Scientist: The site centers on a strand leucine whose backbone is open to hydrogen bonding. It belongs to the cobalamin biosynthesis protein CbiX from Nitrospirales, and the binder is a nanobody, with both chains numbered sequentially.

Target: MKALVMIAHGSRREEANAEFIALVGQVKTAVGSKCDFVEHCFLEIASPSLAEAIEHMIENGATYISIFPYFLNSGNHVLRDLPEIADRLTRQYPDCTITLLPYFGTFKGIAELISRHIPGNT

Starting nanobody: QVQLVESGGGLVQAGDSLTLSCAASGRTDSIKTVGWFRQHPGKEREFVASIYWDVGQAYYADSVKGRFTISRDDVKNMVYLQMNSLKPEDTAVYYCAASDNYVAYRKPELYDYWGQGTQVTVSS

Backbone model:
Amino acid sequence: MKALVMIAHGSRREEANAEFIALVGQVKTAVGSKCDFVEHCFLEIASPSLAEAIEHMIENGATYISIFPYFLNSGNHVLRDLPEIADRLTRQYPDCTITLLPYFGTFKGIAELISRHIPGNT
Amino acid sequence: QVQLVESGGGLVQAGDSLTLSCAASGRTDSIKTVGWFRQHPGKEREFVASIYWDVGQAYYADSVKGRFTISRDDVKNMVYLQMNSLKPEDTAVYYCAASDNYVAYRKPELYDYWGQGTQVTVSS
């Protein structure tokens, strides 16, 4: 079975975490049958962690997991921390395919999406 | 399927720069990741750098970070490794590799296609 896990940094501000969780719910609807599971997790501060989320999905039968980094910029989390965690989990669960998707800030269409929300001339 | 051909290796002095090229041909529209590995005499292949083909997101081994830059030209189906401030420890056979998956990992077994390698020798 195929799974998507979306990861954000995590915040002490619970409203920010709730906004992200709501977005993950919307993504679950949008991906439809492409994924059997769509879960959220956090790198720090909030639960679940990436490892906890992946272990849960594997226990429920996931054999292919895509990790989506919900980050706008490539800092140490994107360039170092996430690849290191993904590499460790791949060694720990060799019967599961774990992939690390490009981070959100690299997605084509972000500039156009921003442009569509700029008010035009009256 | 996919063919990879490296070029640009050679003999250089410590502190010099060198650019390796990898030409990709065949069914290249399935490629998600292209990477460079190197093999020192008597050692296993080690990860150097990788780039996600469609978005340009790159990863580097700690030993080369800040000195090496991976880039791509999707018009020419080329991947480049710019190697600056070369050291004798960089002496190795350099391999281009590609995967149909987004893999940032340091494991060569996650790569589906391999080139034949190009020798880089850095003299002190």

Colleague: That leucine is the target's Leu100, with a helix and a loop close by. Every structure and effect on binding here is a computational prediction, and none is measured.

Scientist: The first trial is Y52M/Y102I. The binder's Tyr52, in CDR2, and Tyr102, in CDR3, both hydrogen-bond to the target's Leu100 backbone and rest on its Pro102. Tyr102 also touches target Leu101.

Colleague: It underperforms the starting design by a wide margin in silico, with no reliable pose. Both replacements are hydrophobic, but losing two flat rings and the hydroxyl at 52 probably loosens the grip on the strand.

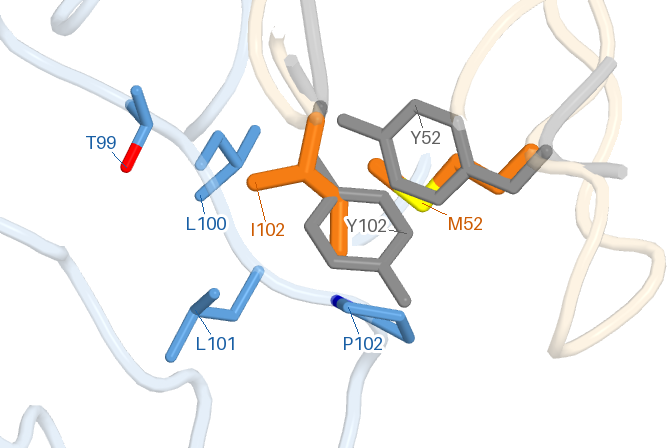
Y52M/Y102I overlaid on the earlier pose near target Leu100 and Pro102, with old side chains gray, new ones orange and target residues blue. Only one of the repeated predictions is pictured each time, with dashes for its possible hydrogen bonds; the text goes by what most predictions agree on, which may be fewer bonds.

Scientist: What about N101V/Y102W/A104S, all in CDR3? Besides Tyr102, it replaces Asn101, which hydrogen-bonds to target Tyr64, and Ala104, which grazes target Pro83 and Leu100.

Colleague: This also underperforms heavily, and its placement is uncertain. Valine cannot make asparagine's side-chain bond, and tryptophan may fit poorly, but the effects can't be separated.

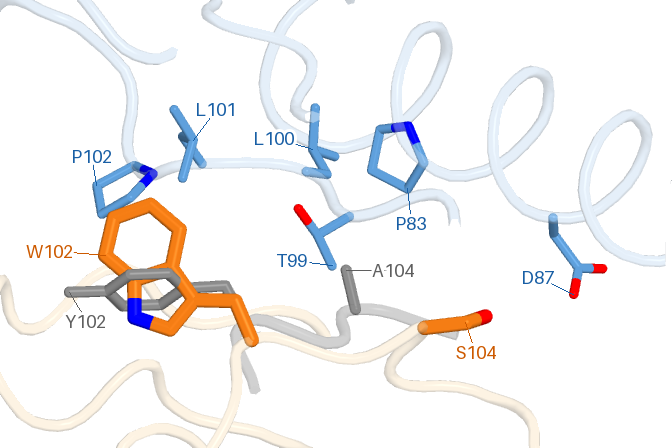
Y102W and A104S on the earlier pose, near target Pro83, Leu100 and Pro102.

Scientist: N101H/Y102G/Y105K again alters Asn101 and Tyr102, plus the binder's Tyr105, which lies against target Ala86, Asp87 and Ile98 and hydrogen-bonds to the Ile98 backbone.

Colleague: In silico it underperforms badly, with no dependable pose. Two rings disappear, and glycine may make CDR3 too flexible to pair with the strand.

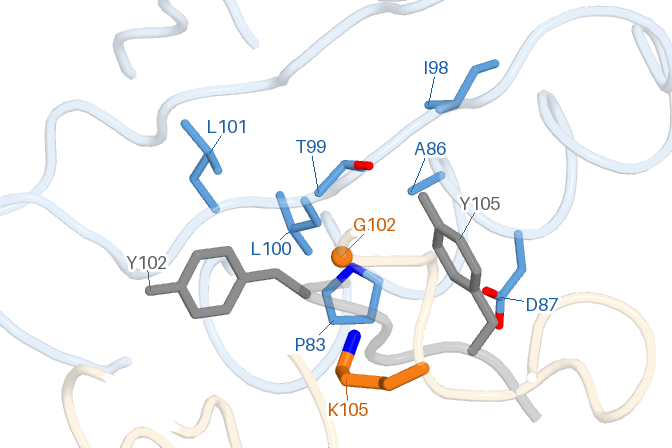
Y105K and Y102G beside target Asp87, Ile98 and Leu100.

Scientist: And A58L/Y105N? It replaces Tyr105 along with CDR2's Ala58, which only brushes target Leu79.

Colleague: The prediction is about level with the start, which remains the running best. Leu58 still only brushes Leu79, while Asn105 gives up tyrosine's contacts and just reaches target Pro83. The contacts don't explain the tie, but Tyr105 appears replaceable in this setting.

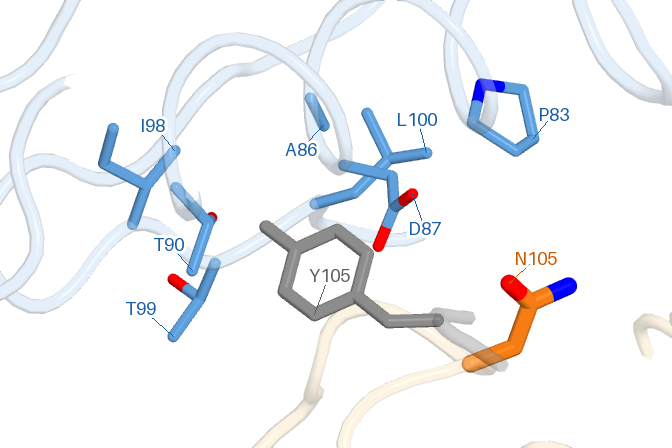
Y105N near target Pro83, Ala86, Asp87 and Ile98.

Scientist: A58D/Y59S changes Ala58 and its neighbor Tyr59, whose ring sits on the target's helical Leu79 and Pro83.

Colleague: That pair underperforms, and the pose becomes uncertain. Serine is probably too small to cover this nonpolar patch, and aspartate may put an unwelcome charge beside it.

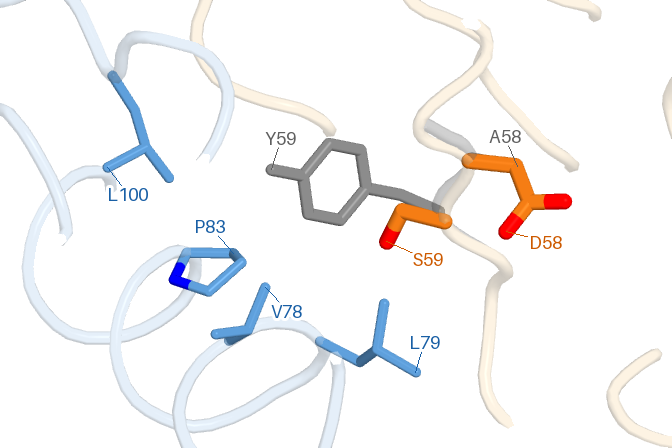
A58D/Y59S on the earlier pose, beside target Leu79 and Pro83.

Scientist: Next is K32Y/Y105W. Lys32, in CDR1, has no lasting target contact, while Tyr105 spans the target's helix and strand.

Colleague: It underperforms in silico, without a trustworthy pose. Tryptophan might be too bulky for that space, or Tyr32 might disturb the binder's loops.

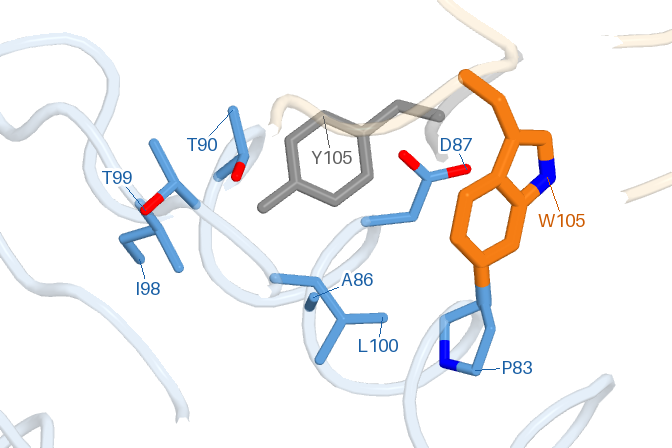
Y105W among target Ala86, Asp87 and Ile98.

Scientist: How does Y52L/Y59L fare? It replaces the binder's tyrosines on target Pro102 and on the Leu79 and Pro83 patch.

Colleague: It underperforms by a long way, and no convincing pose emerges. Hydrophobicity alone seems insufficient, since leucine offers neither a flat face for the prolines nor a hydrogen bond from position 52.

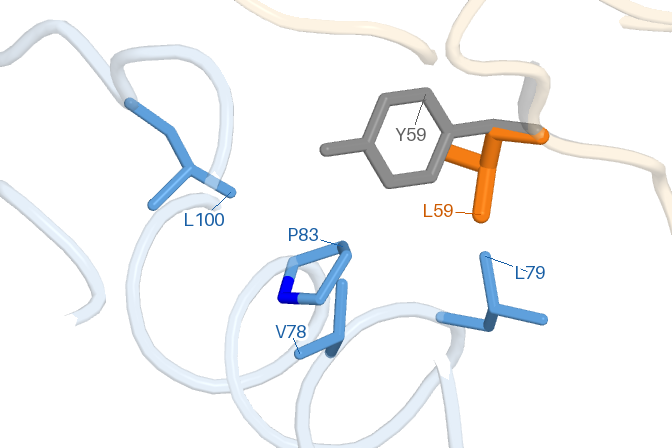
Y59L on the earlier pose, next to target Leu79 and Pro83.

Scientist: Y52G/Y105L removes the binder side chains that bond to the target backbone at Leu100 and Ile98.

Colleague: The variant underperforms severely, its position unresolved. Since Tyr105 can go without a net cost in A58L/Y105N, I suspect the gap left at 52, though leucine may contribute.

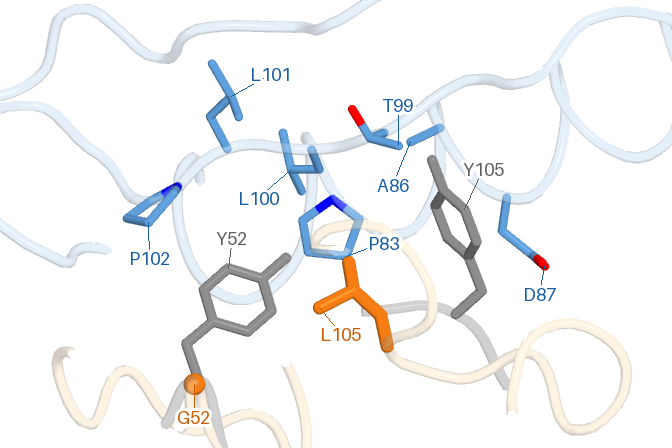
Y52G/Y105L on the earlier pose, near target Asp87, Leu100 and Pro102.

Scientist: What of D54F/Y59R/A104V? Asp54, in CDR2, skims target Lys108, Tyr59 covers Leu79 and Pro83, and Ala104 grazes Pro83 and Leu100.

Colleague: In silico it underperforms greatly, with no settled pose. Arginine brings charge to a nonpolar patch, a plausible cost, but either other change could matter too.

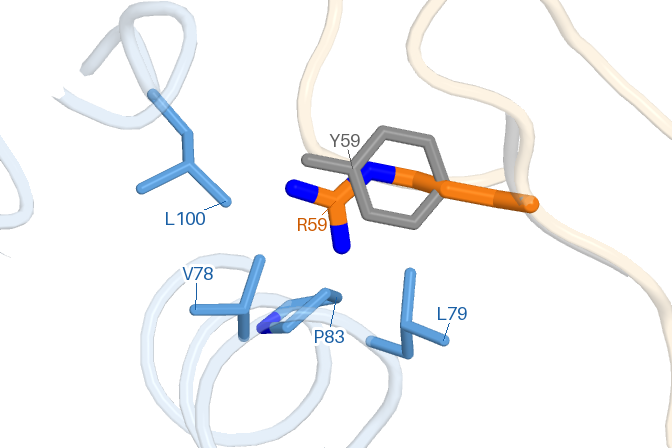
Y59R on the earlier pose, facing target Leu79 and Pro83.

Scientist: Then comes K32R/A104P/K107T. Lys32 has no stable contact, Ala104 only light ones, and CDR3's Lys107 lies against target Arg91.

Colleague: This outperforms the start in silico and becomes the running best, with all three changes kept. Pro104 settles against target Pro83 and Leu100, Thr107 just touches target Asp87, and Arg32 makes no steady contact. Proline may fill space and stiffen the loop, while threonine removes a positive charge beside Arg91. Neither effect is isolated.

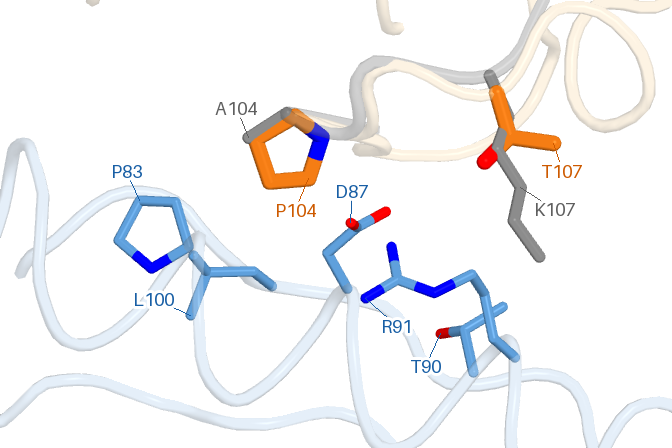
K107T and A104P near target Pro83, Asp87, Arg91 and Leu100.

Scientist: On that design, Y52H/Y105W swaps both tyrosines that bond through their side chains to the target's strand for other aromatics.

Colleague: It underperforms the running best by far, and the pose is unreliable. Histidine is shorter than tyrosine and may not reach the Leu100 backbone. Trp105 also appears in an earlier underperformer, so it is suspect too.

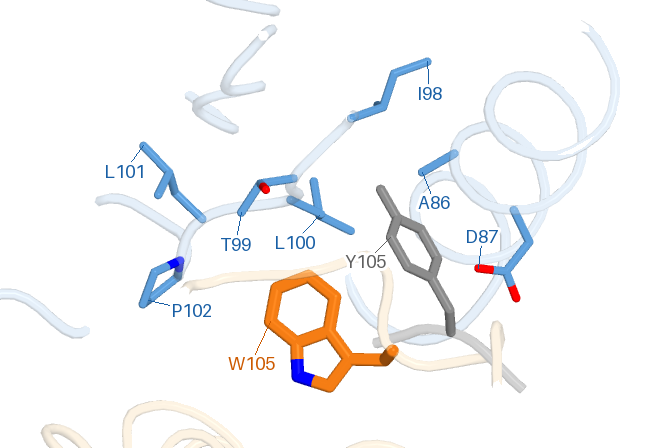
Y105W near target Ala86, Asp87, Ile98 and Leu100.

Scientist: And Q57L/E109S? CDR2's Gln57 rests on target Tyr103 and hydrogen-bonds to its backbone. CDR3's Glu109 has no persistent contact.

Colleague: The pair outperforms the running best in silico and is carried forward. Leu57 stays against Tyr103 without the hydrogen bond, and Ser109 has no steady contact. A nonpolar side chain may suit that ring better, although serine could help indirectly.

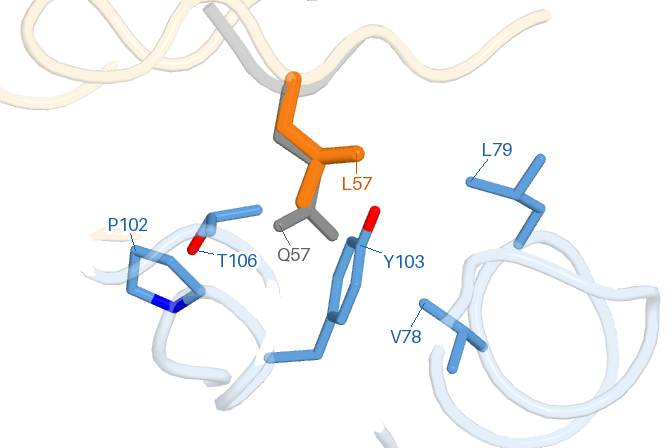
Q57L beside target Pro102, Tyr103 and Thr106.

Scientist: Y59F/Y102R takes the hydroxyl off the binder's ring on Leu79 and Pro83, and replaces the ring on target Leu101 and Pro102.

Colleague: It underperforms, though a pose is still predicted. Phe59 keeps both contacts. Arg102 keeps the backbone bond to Leu100 and the Pro102 contact, but loses Leu101. The binder's Asn101 trades target Tyr64 for bonds to Ile98 and Thr99, and its Asp62 gains a salt bridge to target Arg80. Lost packing at 102 may outweigh those gains.

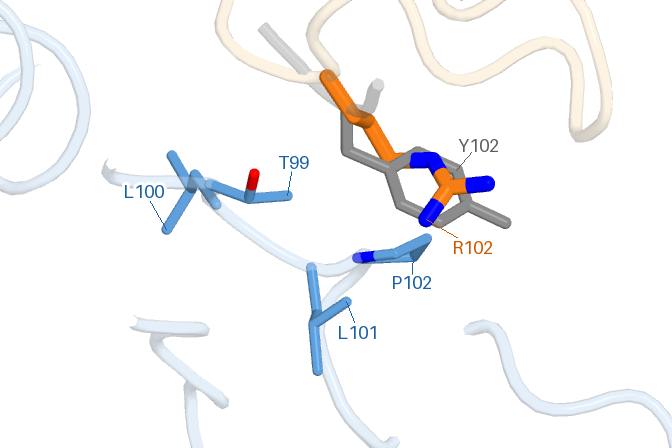
Y102R alongside target Leu100, Leu101 and Pro102.

Scientist: What happens with D54A/Y102F/Y105E? Asp54 skims target Lys108, and Tyr102 pairs with the strand. Tyr105 now touches target Ala86, Asp87 and Leu100, bonding to the Ile98 and Leu100 backbone.

Colleague: It underperforms sharply in silico, leaving no credible pose. Phenylalanine is a mild substitution, so I suspect repulsion between Glu105 and target Asp87, though that is only an inference.

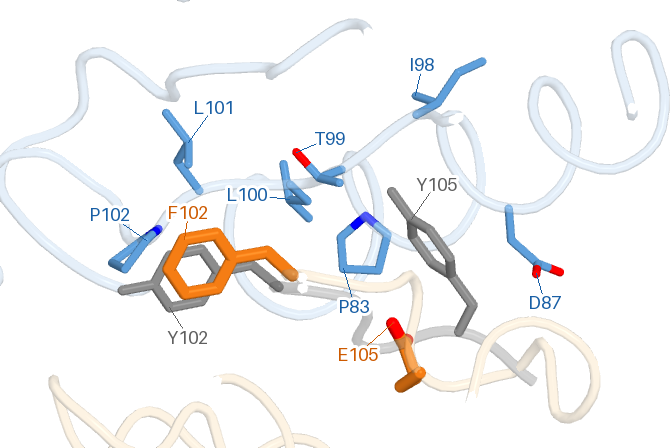
Y105E and Y102F on the earlier pose, near target Asp87, Leu100 and Pro102.

Scientist: L57V/L110V shortens two binder leucines, Leu57 on target Tyr103 and CDR3's Leu110 on target Thr90.

Colleague: By a large margin it outperforms the running best in silico, and takes its place. Val57 still sits on Tyr103, while Val110 barely reaches Thr90. The binder's Thr107 now packs against and hydrogen-bonds to target Arg91, and framework Asp62 forms a salt bridge with target Arg80. The smaller side chains may let the binder seat better, but neither earns the credit alone.

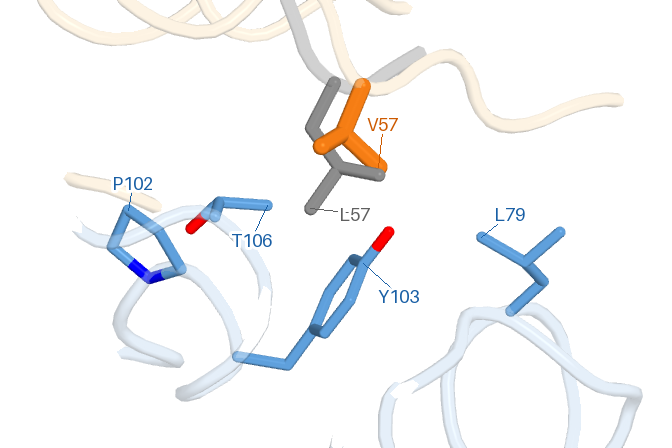
L57V near target Pro102, Tyr103 and Thr106.

Scientist: From there, Y52R/N101K replaces Tyr52, on target Leu100 and Pro102, and Asn101, which bonds to target Tyr64 and now touches Thr99.

Colleague: It underperforms markedly and cannot be placed with confidence. Long, charged side chains probably reproduce neither tyrosine's flat packing nor asparagine's short bond.

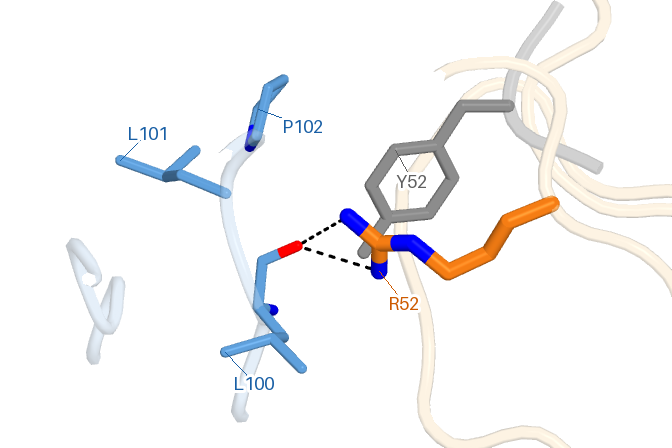
Y52R beside target Leu100, Leu101 and Pro102.

Scientist: How about Y52G/A58Q? Tyr52 holds the Leu100 backbone and Pro102, while Ala58 hardly touches target Leu79.

Colleague: In silico this underperforms by a wide gap, with no firm pose. Position 58 accepts leucine in the level trial, so the missing tyrosine is the likelier cause.

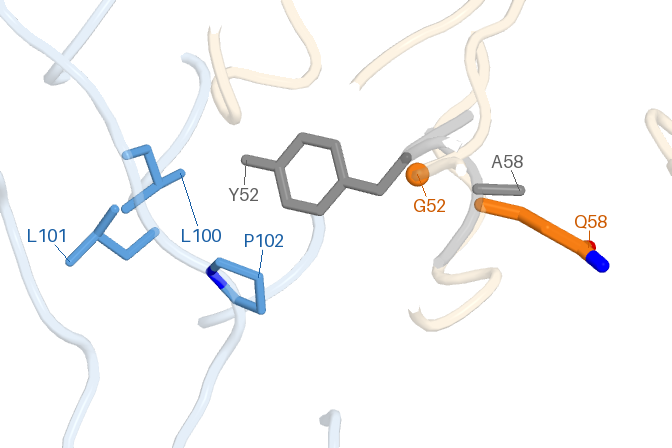
Y52G/A58Q near target Leu100, Leu101 and Pro102.

Scientist: And Y52D/P104Q/Y105F? All three old residues contact target Leu100, and Tyr105 also reaches Ala86, Asp87 and Ile98.

Colleague: The combination underperforms heavily, its pose again uncertain. Aspartate is short and charged, glutamine lacks proline's rigidity, and phenylalanine lacks the hydroxyl. Any of these could weaken the predicted hold on the strand.

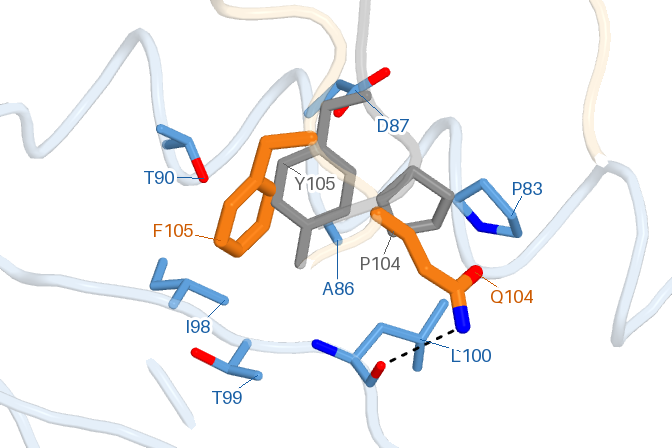
Y105F and P104Q among target Pro83, Asp87, Ile98 and Leu100.

Scientist: Which design is best overall?

Colleague: The one from the L57V/L110V trial, carrying K32R/Q57V/A104P/K107T/E109S/L110V. It far outperforms the start in silico, with a confidently predicted interface.

Final nanobody: QVQLVESGGGLVQAGDSLTLSCAASGRTDSIRTVGWFRQHPGKEREFVASIYWDVGVAYYADSVKGRFTISRDDVKNMVYLQMNSLKPEDTAVYYCAASDNYVPYRTPSVYDYWGQGTQVTVSS

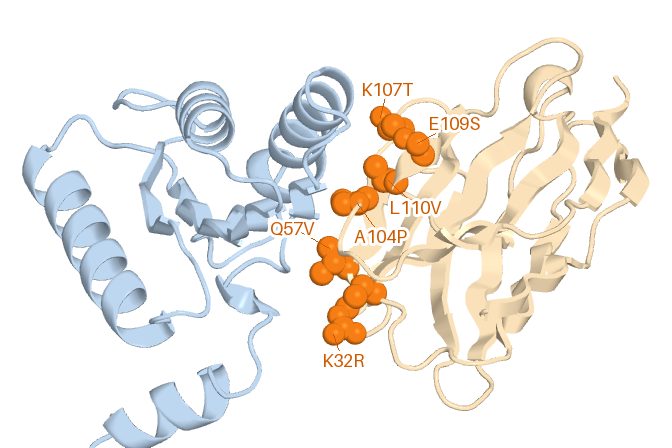
The final complex, with the target pale blue, the binder pale orange and side chains that differ from the start as orange spheres.

Scientist: So what does this target want from a binder?

Colleague: The predictions favor a hold on the target's Leu100 backbone and the loop after it. Binder Tyr52 supplies a hydrogen bond and a ring on Pro102, while Tyr102 pairs backbone to backbone and covers Leu101 and Pro102. Every variant replacing either underperforms, though always with other changes present. Binder Asn101 adds a short polar link to target Tyr64.

Around that core, they favor an aromatic at binder position 59 over target Leu79 and Pro83, small nonpolar residues at 55 and 57 against target Pro102 and Tyr103, and proline at 104 against Leu100. Tyr105 bridges helix and strand, although one variant with asparagine there holds level, and valine at 110 accompanies a large gain. At the charged rim, binder Thr107 bonds to target Asp87 and Arg91, the Arg106 backbone bonds to Asp87, and Asp62 pairs with Arg80.

The predictions argue against removing the core rings, putting charge on the nonpolar patches, or placing tryptophan at 105. Like charges near each other also seem worth avoiding, and one such pair remains in binder Lys65 and target Arg80.